# Designing a nanobody against a bacterial Clan AA aspartic protease

The target is a bacterial Clan AA aspartic protease: MFLKGHITEDLEPILNDLFILGKSGSKLPLHAILDTGFNGELALPMKLKSSSQLSPLGVKSFELANGQIVQQEIFLATLLIDKKRFPVEATLTHSTTALIGMELIRNRVSIFNLKTNKISVR

The starting nanobody, numbered sequentially along its chain: QVQLQESGGGLVQPGGSLRLSCAASGSTSSIEFMGWYRQVPGKERELVATIRSNGSMYFADSARGRFTISRGNAKNTVYLQMNNLKPEDTAVYYCWSIPAILEEGPTWGQGTQVTVSS

Modelled complex:
């Protein structure tokens, strides 16, 4: 079992027991949605930037709804999942909710069970 | 254990090109990220470019459009092609790597000097 989670009454798929590695080796809990519409690995809330152990990887360009091209910083971060440390690429979000995306789970089987309101990734 | 050895540094005029190589040996099947930092004496190391095991490539803003990164297919070697070099690219260039499941910090090479001067 790689990841476990639950589905809220608002149909949000929330992951359980997910942490990001903090500065000085602490572990910081993540409130995270498993988001099949997000193709990356991690979108990290901006409020956690200064406390997280991040290394810059580079920048990506993306297009805003008004057609402007902007660049966004990409970081190397470390997810803690079942006491193992997984280096991942992270972008920043202004939301208080983190996103876990398709790239993190691409070689795994994911089950969204809306009868039991449970999520598992194997 | 992974060992990293850089090569390809040297002296070049502004506007010139160099190709750096980083050969990895040892337990290389676990490498997830591999790439290059650079350091000017008295300053912190600065990320330059990274390639991931899935083929994703990442560049610092200062390198975008001028540098490319690639990996040898049957080899655990990563190349940094540096074009249109400027005096501010003068630094020691370090290869580095990180495994898919991190237990200790990154692995670093010994560095190769790149000097861009008339």
């Amino acid at each position: 079992m790689f990841l476990k989670g639950h589905i809220t009454e608002d149909l949000e798929p929330i992951l359980n027991d997910l942490f990001i590695l903090g500065k000085s080796g602490s572990k910081l809990p993540l409130h995270a949605i498993l988001d099949t519409g997000f193709n990356g690995e991690l979108a990290l809330p901006m409020k956690l930037k200064s406390s997280s152990q991040l290394s810059p990887l580079g920048v990506k360009s993306f297009e805003l709804a008004n057609g402007q091209i902007v660049q966004q910083e990409i970081f190397l971060a470390t997810l803690l999942i079942d006491k193992k440390r997984f280096p991942v690429e992270a972008t920043l979000t202004h939301s208080t909710t983190a996103l876990i995306g398709m790239e993190l789970i691409r070689n795994r089987v994911s089950i969204f069970n809306l009868k039991t309101n449970k999520i598992s990734v194997r | 254990q992974v060992q990293l050895q850089e090569s390809g540094g040297g002296l070049v005029q502004p506007g010139g090109s160099l190709r750096l190589s980083c050969a990895a040996s040892g337990s290389t099947s676990s490498i997830e990220f591999m790439g290059w930092y650079r350091q000017v004496p008295g300053k912190e190391r600065e990320l330059v470019a990274t390639i991931r095991s899935n083929g994703s490539m990442y560049f610092a803003d200062s390198a975008r459009g001028r540098f490319t990164i690639s990996r040898g297919n049957a080899k655990n070697t990563v190349y940094l092609q540096m074009n249109n070099l400027k005096p501010e690219d003068t630094a020691v260039y370090y290869c580095w790597s990180i495994p898919a499941i991190l237990e200790e910090g990154p692995t670093w090479g010994q560095g190769t000097q790149v000097t861009v001067s008339s």

All structures and binding effects here come from a prediction model, not from experiments.

## CDR3 and CDR2 along the target's strands

The first mutant, I98V in CDR3, is expected to reduce affinity. Valine still meets the target's P87, but the binder's L102 loses that proline and its T50 loses the target's L57. The shorter side chain may leave a looser fit.

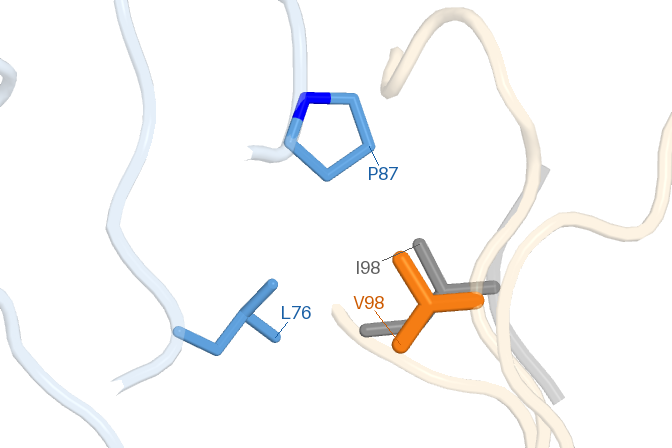
I98V near the target's L76 and P87, with the old side chain gray, the new one orange and target residues blue. Dashes in these pictures mark polar contacts in a single prediction; the discussion ignores those that don't recur across predictions.

S56K in CDR2 is expected to enhance affinity. The serine has no lasting partner, whereas lysine is long enough to form a salt bridge with the target's E89, the likely source of the gain. This becomes the best design so far.

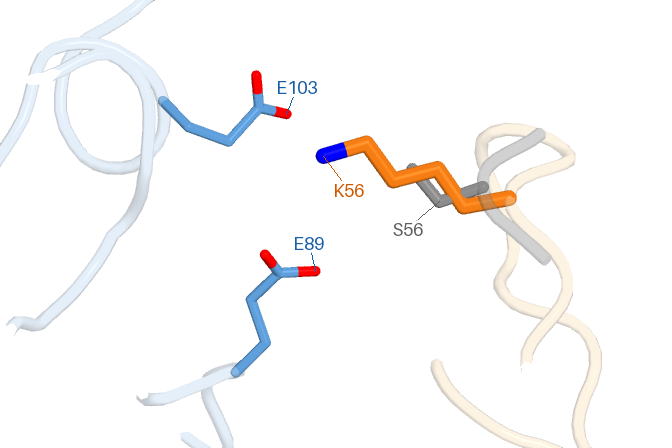
S56K with the target's E89 and E103.

## CDR1 and its neighbors around the target's L76 and P87

Combining F33L with R52Q is far inferior by the score. Leucine keeps the phenylalanine's contact with the target's P87 but misses L76, while glutamine trades arginine's salt bridge to the target's E41 for contact with P87. The nanobody shifts, and its K56 and Y58 lose their polar links to E89.

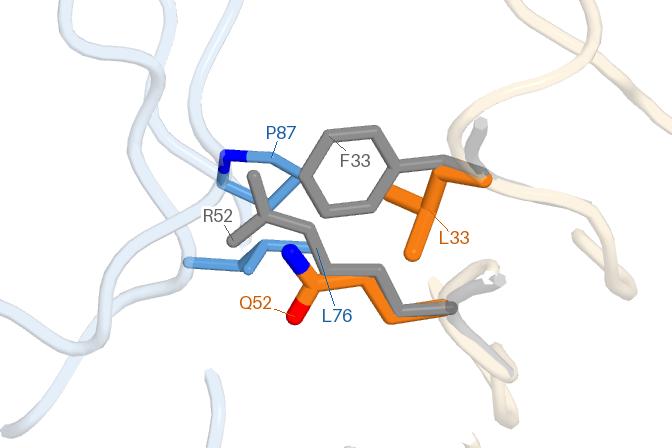
F33L and R52Q near the target's L76 and P87, with the old binder laid onto the new pose.

T50N with A100R leaves predicted affinity about the same. Asparagine rests against the target's L57 as threonine did, and arginine, like alanine, only grazes the target's R85, F86 and P87. Neither swap is kept.

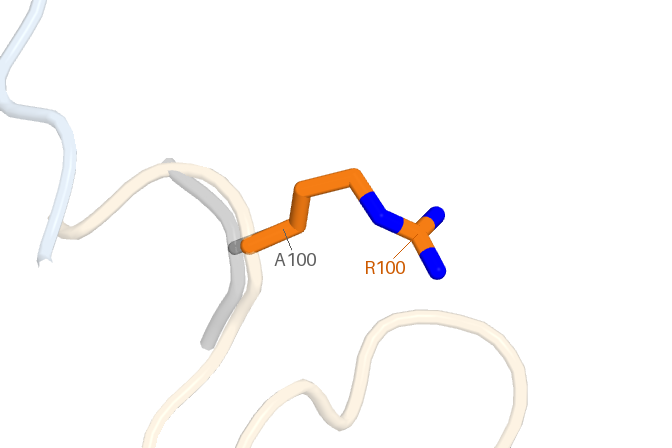
A100R, with no target residue close enough to be drawn.

F33Y is expected to reduce affinity sharply. Tyrosine holds on to the target's L76 but loses P87, as does the binder's L102. The added hydroxyl probably fits poorly against this nonpolar patch.

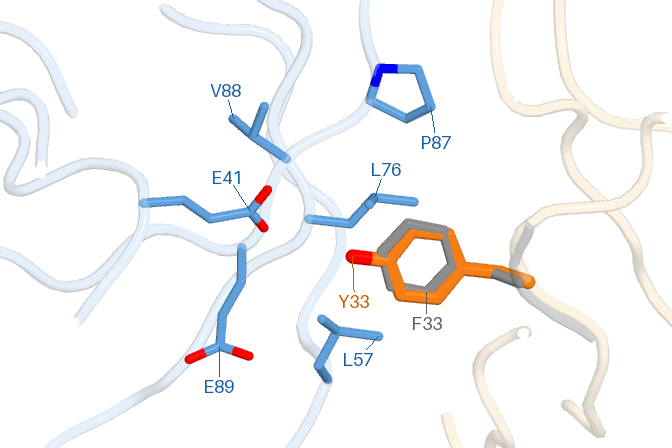
F33Y among the target's E41, L57, L76, P87, V88 and E89.

By the score, F33N is also far inferior. With a small polar amide replacing the ring that spans the target's L76 and P87, the model cannot place the nanobody reliably.

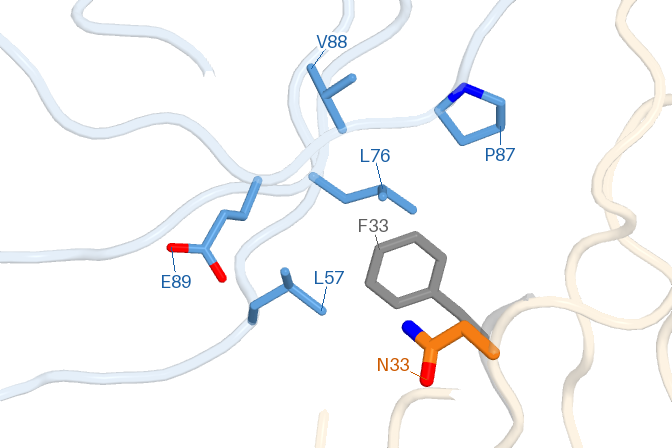
F33N laid onto the earlier design's pose, near the target's L57, L76, P87, V88 and E89.

F33L alone brings a large drop in predicted affinity, again without a dependable pose. It could therefore explain the earlier loss even without R52Q. Being hydrophobic is apparently not enough here, and phenylalanine's flat shape seems to matter too.

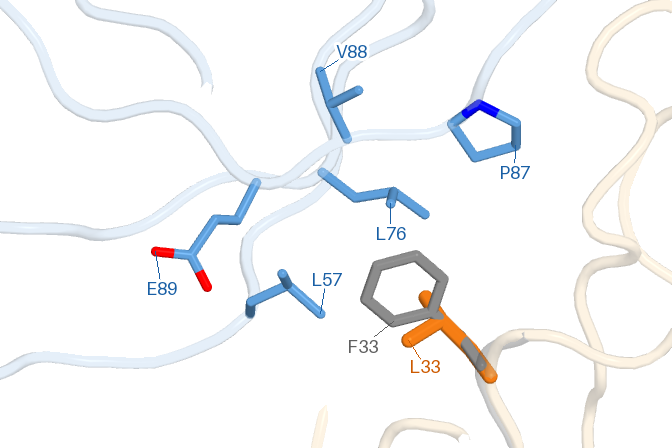
F33L laid onto the earlier design's pose, near the target's L57, L76, P87, V88 and E89.

## The target's L57 and E89, and the strand edge at R85

Y58F with I98L is about level by the score and is not kept. Phenylalanine gives up tyrosine's hydrogen bond to the target's E89, but still lies against L57 and E89 and adds I74. Leucine reaches the target's L76 as well as P87, and the binder's R52 gains a salt bridge to E89.

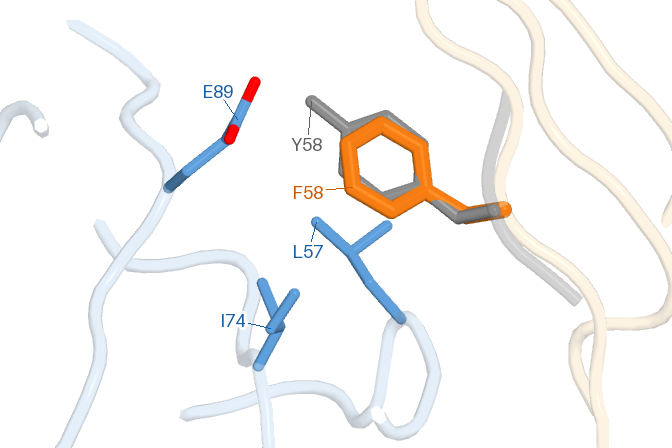
Y58F with the target's L57, I74 and E89.

The pair R52F and L102F is expected to reduce affinity greatly, and the model settles on no trustworthy pose. One swap removes the charge that pairs with the target's E41. The other adds bulk where the binder touches the target's P87 and makes a backbone hydrogen bond with R85. Either could be responsible.

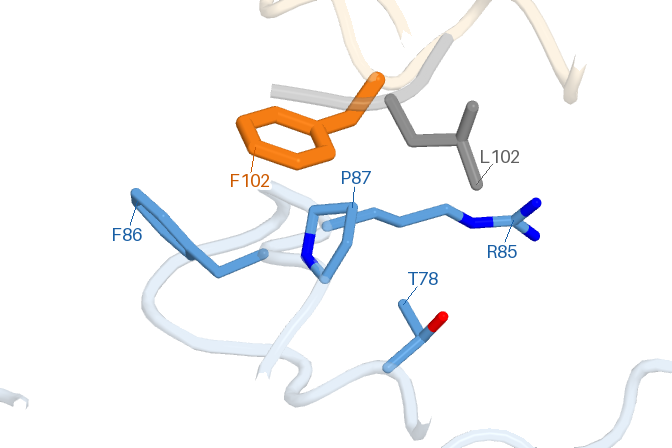
L102F laid onto the earlier design's pose, near the target's T78, R85, F86 and P87.

Y58M comes out far inferior by the score. Methionine touches the target's L57, G58 and I74 but leaves E89, although other binder residues gain contacts there. Since the mutant carrying phenylalanine held level without a hydroxyl, the missing ring is the likelier problem.

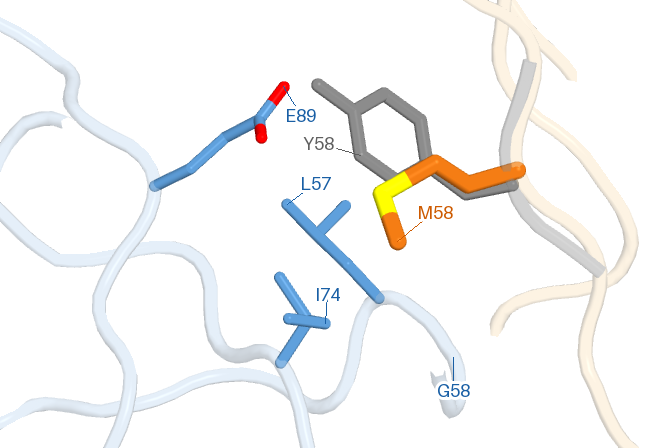
Y58M with the target's L57, G58, I74 and E89.

Together, I98F and L102V are expected to enhance affinity. Where isoleucine met only the target's P87, phenylalanine also covers T78 and R85. Valine lets go of P87 but keeps the backbone hydrogen bond with R85. Elsewhere, the binder's E32 reaches P87 and its Y37 hydrogen-bonds to the target's S55. The smaller residue may make room for the larger, though neither swap is tested alone. Both join the best design so far.

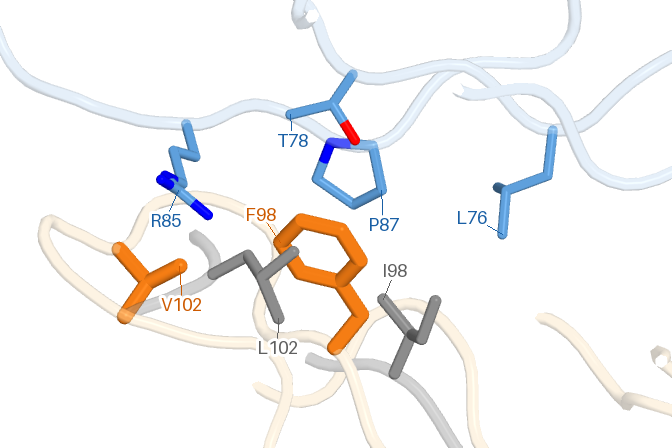
I98F and L102V with the target's L76, T78, R85 and P87.

Predicted affinity falls steeply with Y58I. Isoleucine touches the target's L57 and E89, but tyrosine's contact with I74 and hydrogen bond to E89 are gone. As with methionine, an aliphatic side chain seems a poor stand-in for a ring.

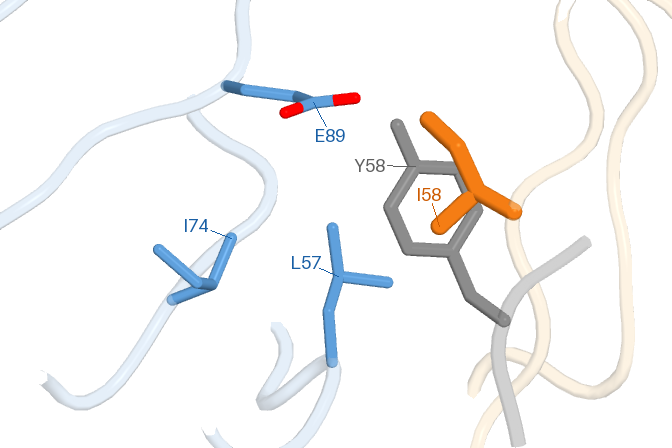
Y58I with the target's L57, I74 and E89.

## The target's K83 to F86, and the charges at E89

A mutant carrying K56S and E103W is far inferior by the score. Serine gives up the salt bridge to the target's E89, though it also removes a positive charge near the target's K60. Tryptophan leans on the target's K83, which the binder's glutamate only brushed, while the binder's F98 loses T78 and R85. The lost bridge, the added bulk or the loss of an acid beside a basic stretch could each contribute.

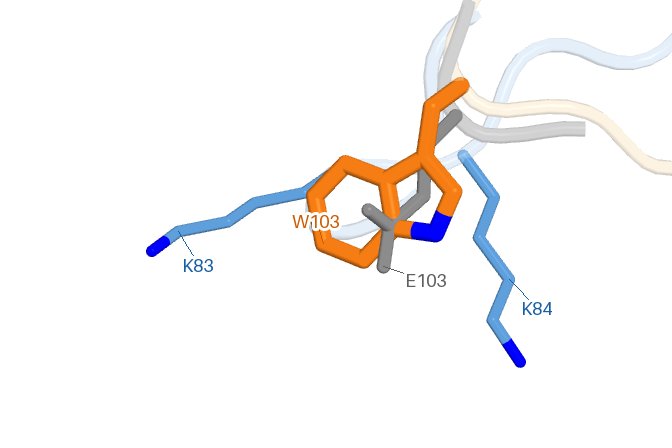
The binder's E103W with the target's K83 and K84.

Y58F paired with I101V is superior by the score. Phenylalanine lies against the target's L57 and E89 without tyrosine's hydrogen bond, and valine keeps isoleucine's contacts with the target's K84 and F86. The binder's R52 gains a salt bridge to E89, and its L47 meets the target's S55. That bridge also appeared in mutants that did not improve, so the contacts do not fully explain the gain. Both swaps enter the best design so far.

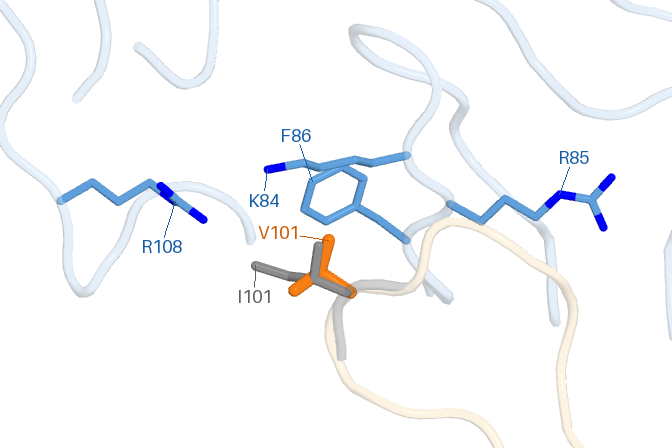
I101V with the target's K84, R85, F86 and R108.

F98W with V101Q is expected to reduce affinity substantially. Tryptophan covers the same target residues as phenylalanine (T78, R85 and P87), while glutamine retains F86 but loses K84. The binder's E32 and L47 also lose their contacts. An oversized ring or a polar group beside F86 may be the cause.

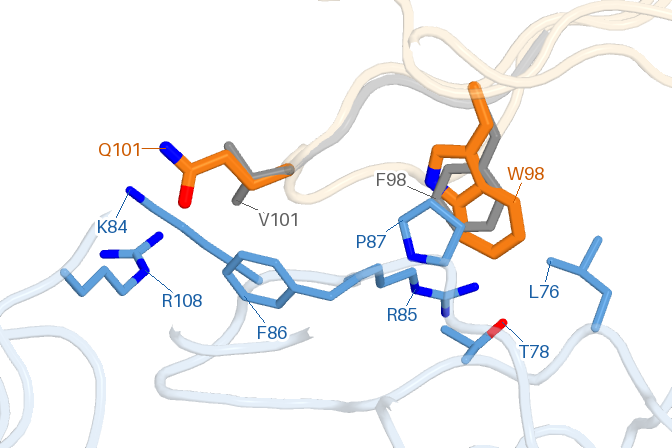
F98W and V101Q with the target's L76, T78, K84, R85, F86, P87 and R108.

K56N has little effect on predicted affinity, even though asparagine loses the salt bridge to the target's E89 and finds no regular partner. Perhaps the lysine matters less now that the binder's R52 also pairs with E89. The swap is not kept.

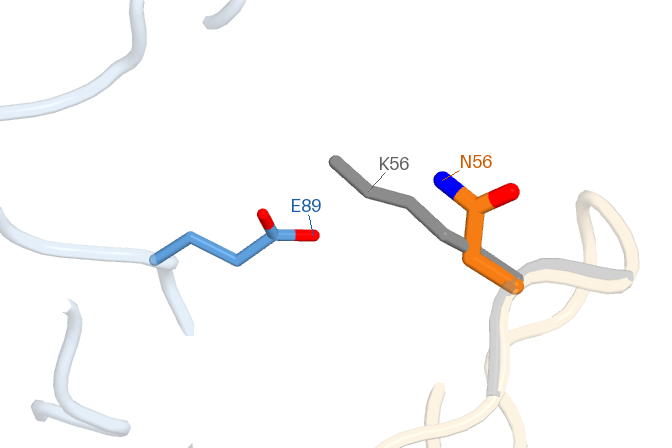
K56N with the target's E89.

## The assembled interface

The best design overall carries S56K, Y58F, I98F, I101V and L102V. It is far superior to the start by the score, and its interface is predicted with confidence.

Its sequence is: QVQLQESGGGLVQPGGSLRLSCAASGSTSSIEFMGWYRQVPGKERELVATIRSNGKMFFADSARGRFTISRGNAKNTVYLQMNNLKPEDTAVYYCWSFPAVVEEGPTWGQGTQVTVSS

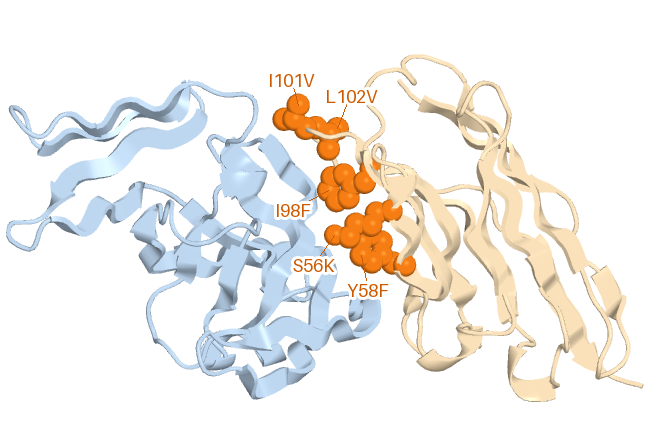
The final complex, with the target pale blue, the binder pale orange and side chains that differ from the start as orange spheres.

## What this target wants from a binder

The predictions favor aromatic side chains laid across the target's strands. Binder position 33 needs phenylalanine over the target's L76 and P87, with W96 also against L76. Position 58 prefers phenylalanine or tyrosine over the target's L57 and E89. At position 98, phenylalanine spans the target's T78, R85 and P87, a gain seen together with valine at 102.

Along the strand edge, the favored design uses compact hydrophobic residues: V101 against the target's K84 and F86, and V102 making a backbone hydrogen bond with R85. Positive charge suits the acidic side, where the binder's R52 pairs with the target's E41 and E89. The binder's K56 also pairs with E89, though asparagine does about as well in the final design. The framework residues Y37 and L47 sit against the target's S55.

The predictions argue against tyrosine, leucine or asparagine at binder position 33, methionine or isoleucine at 58, and valine at 98. Replacing R52, putting tryptophan at 98 or 103, glutamine at 101 or phenylalanine at 102 also calls for caution, although each of these fared poorly only alongside another swap.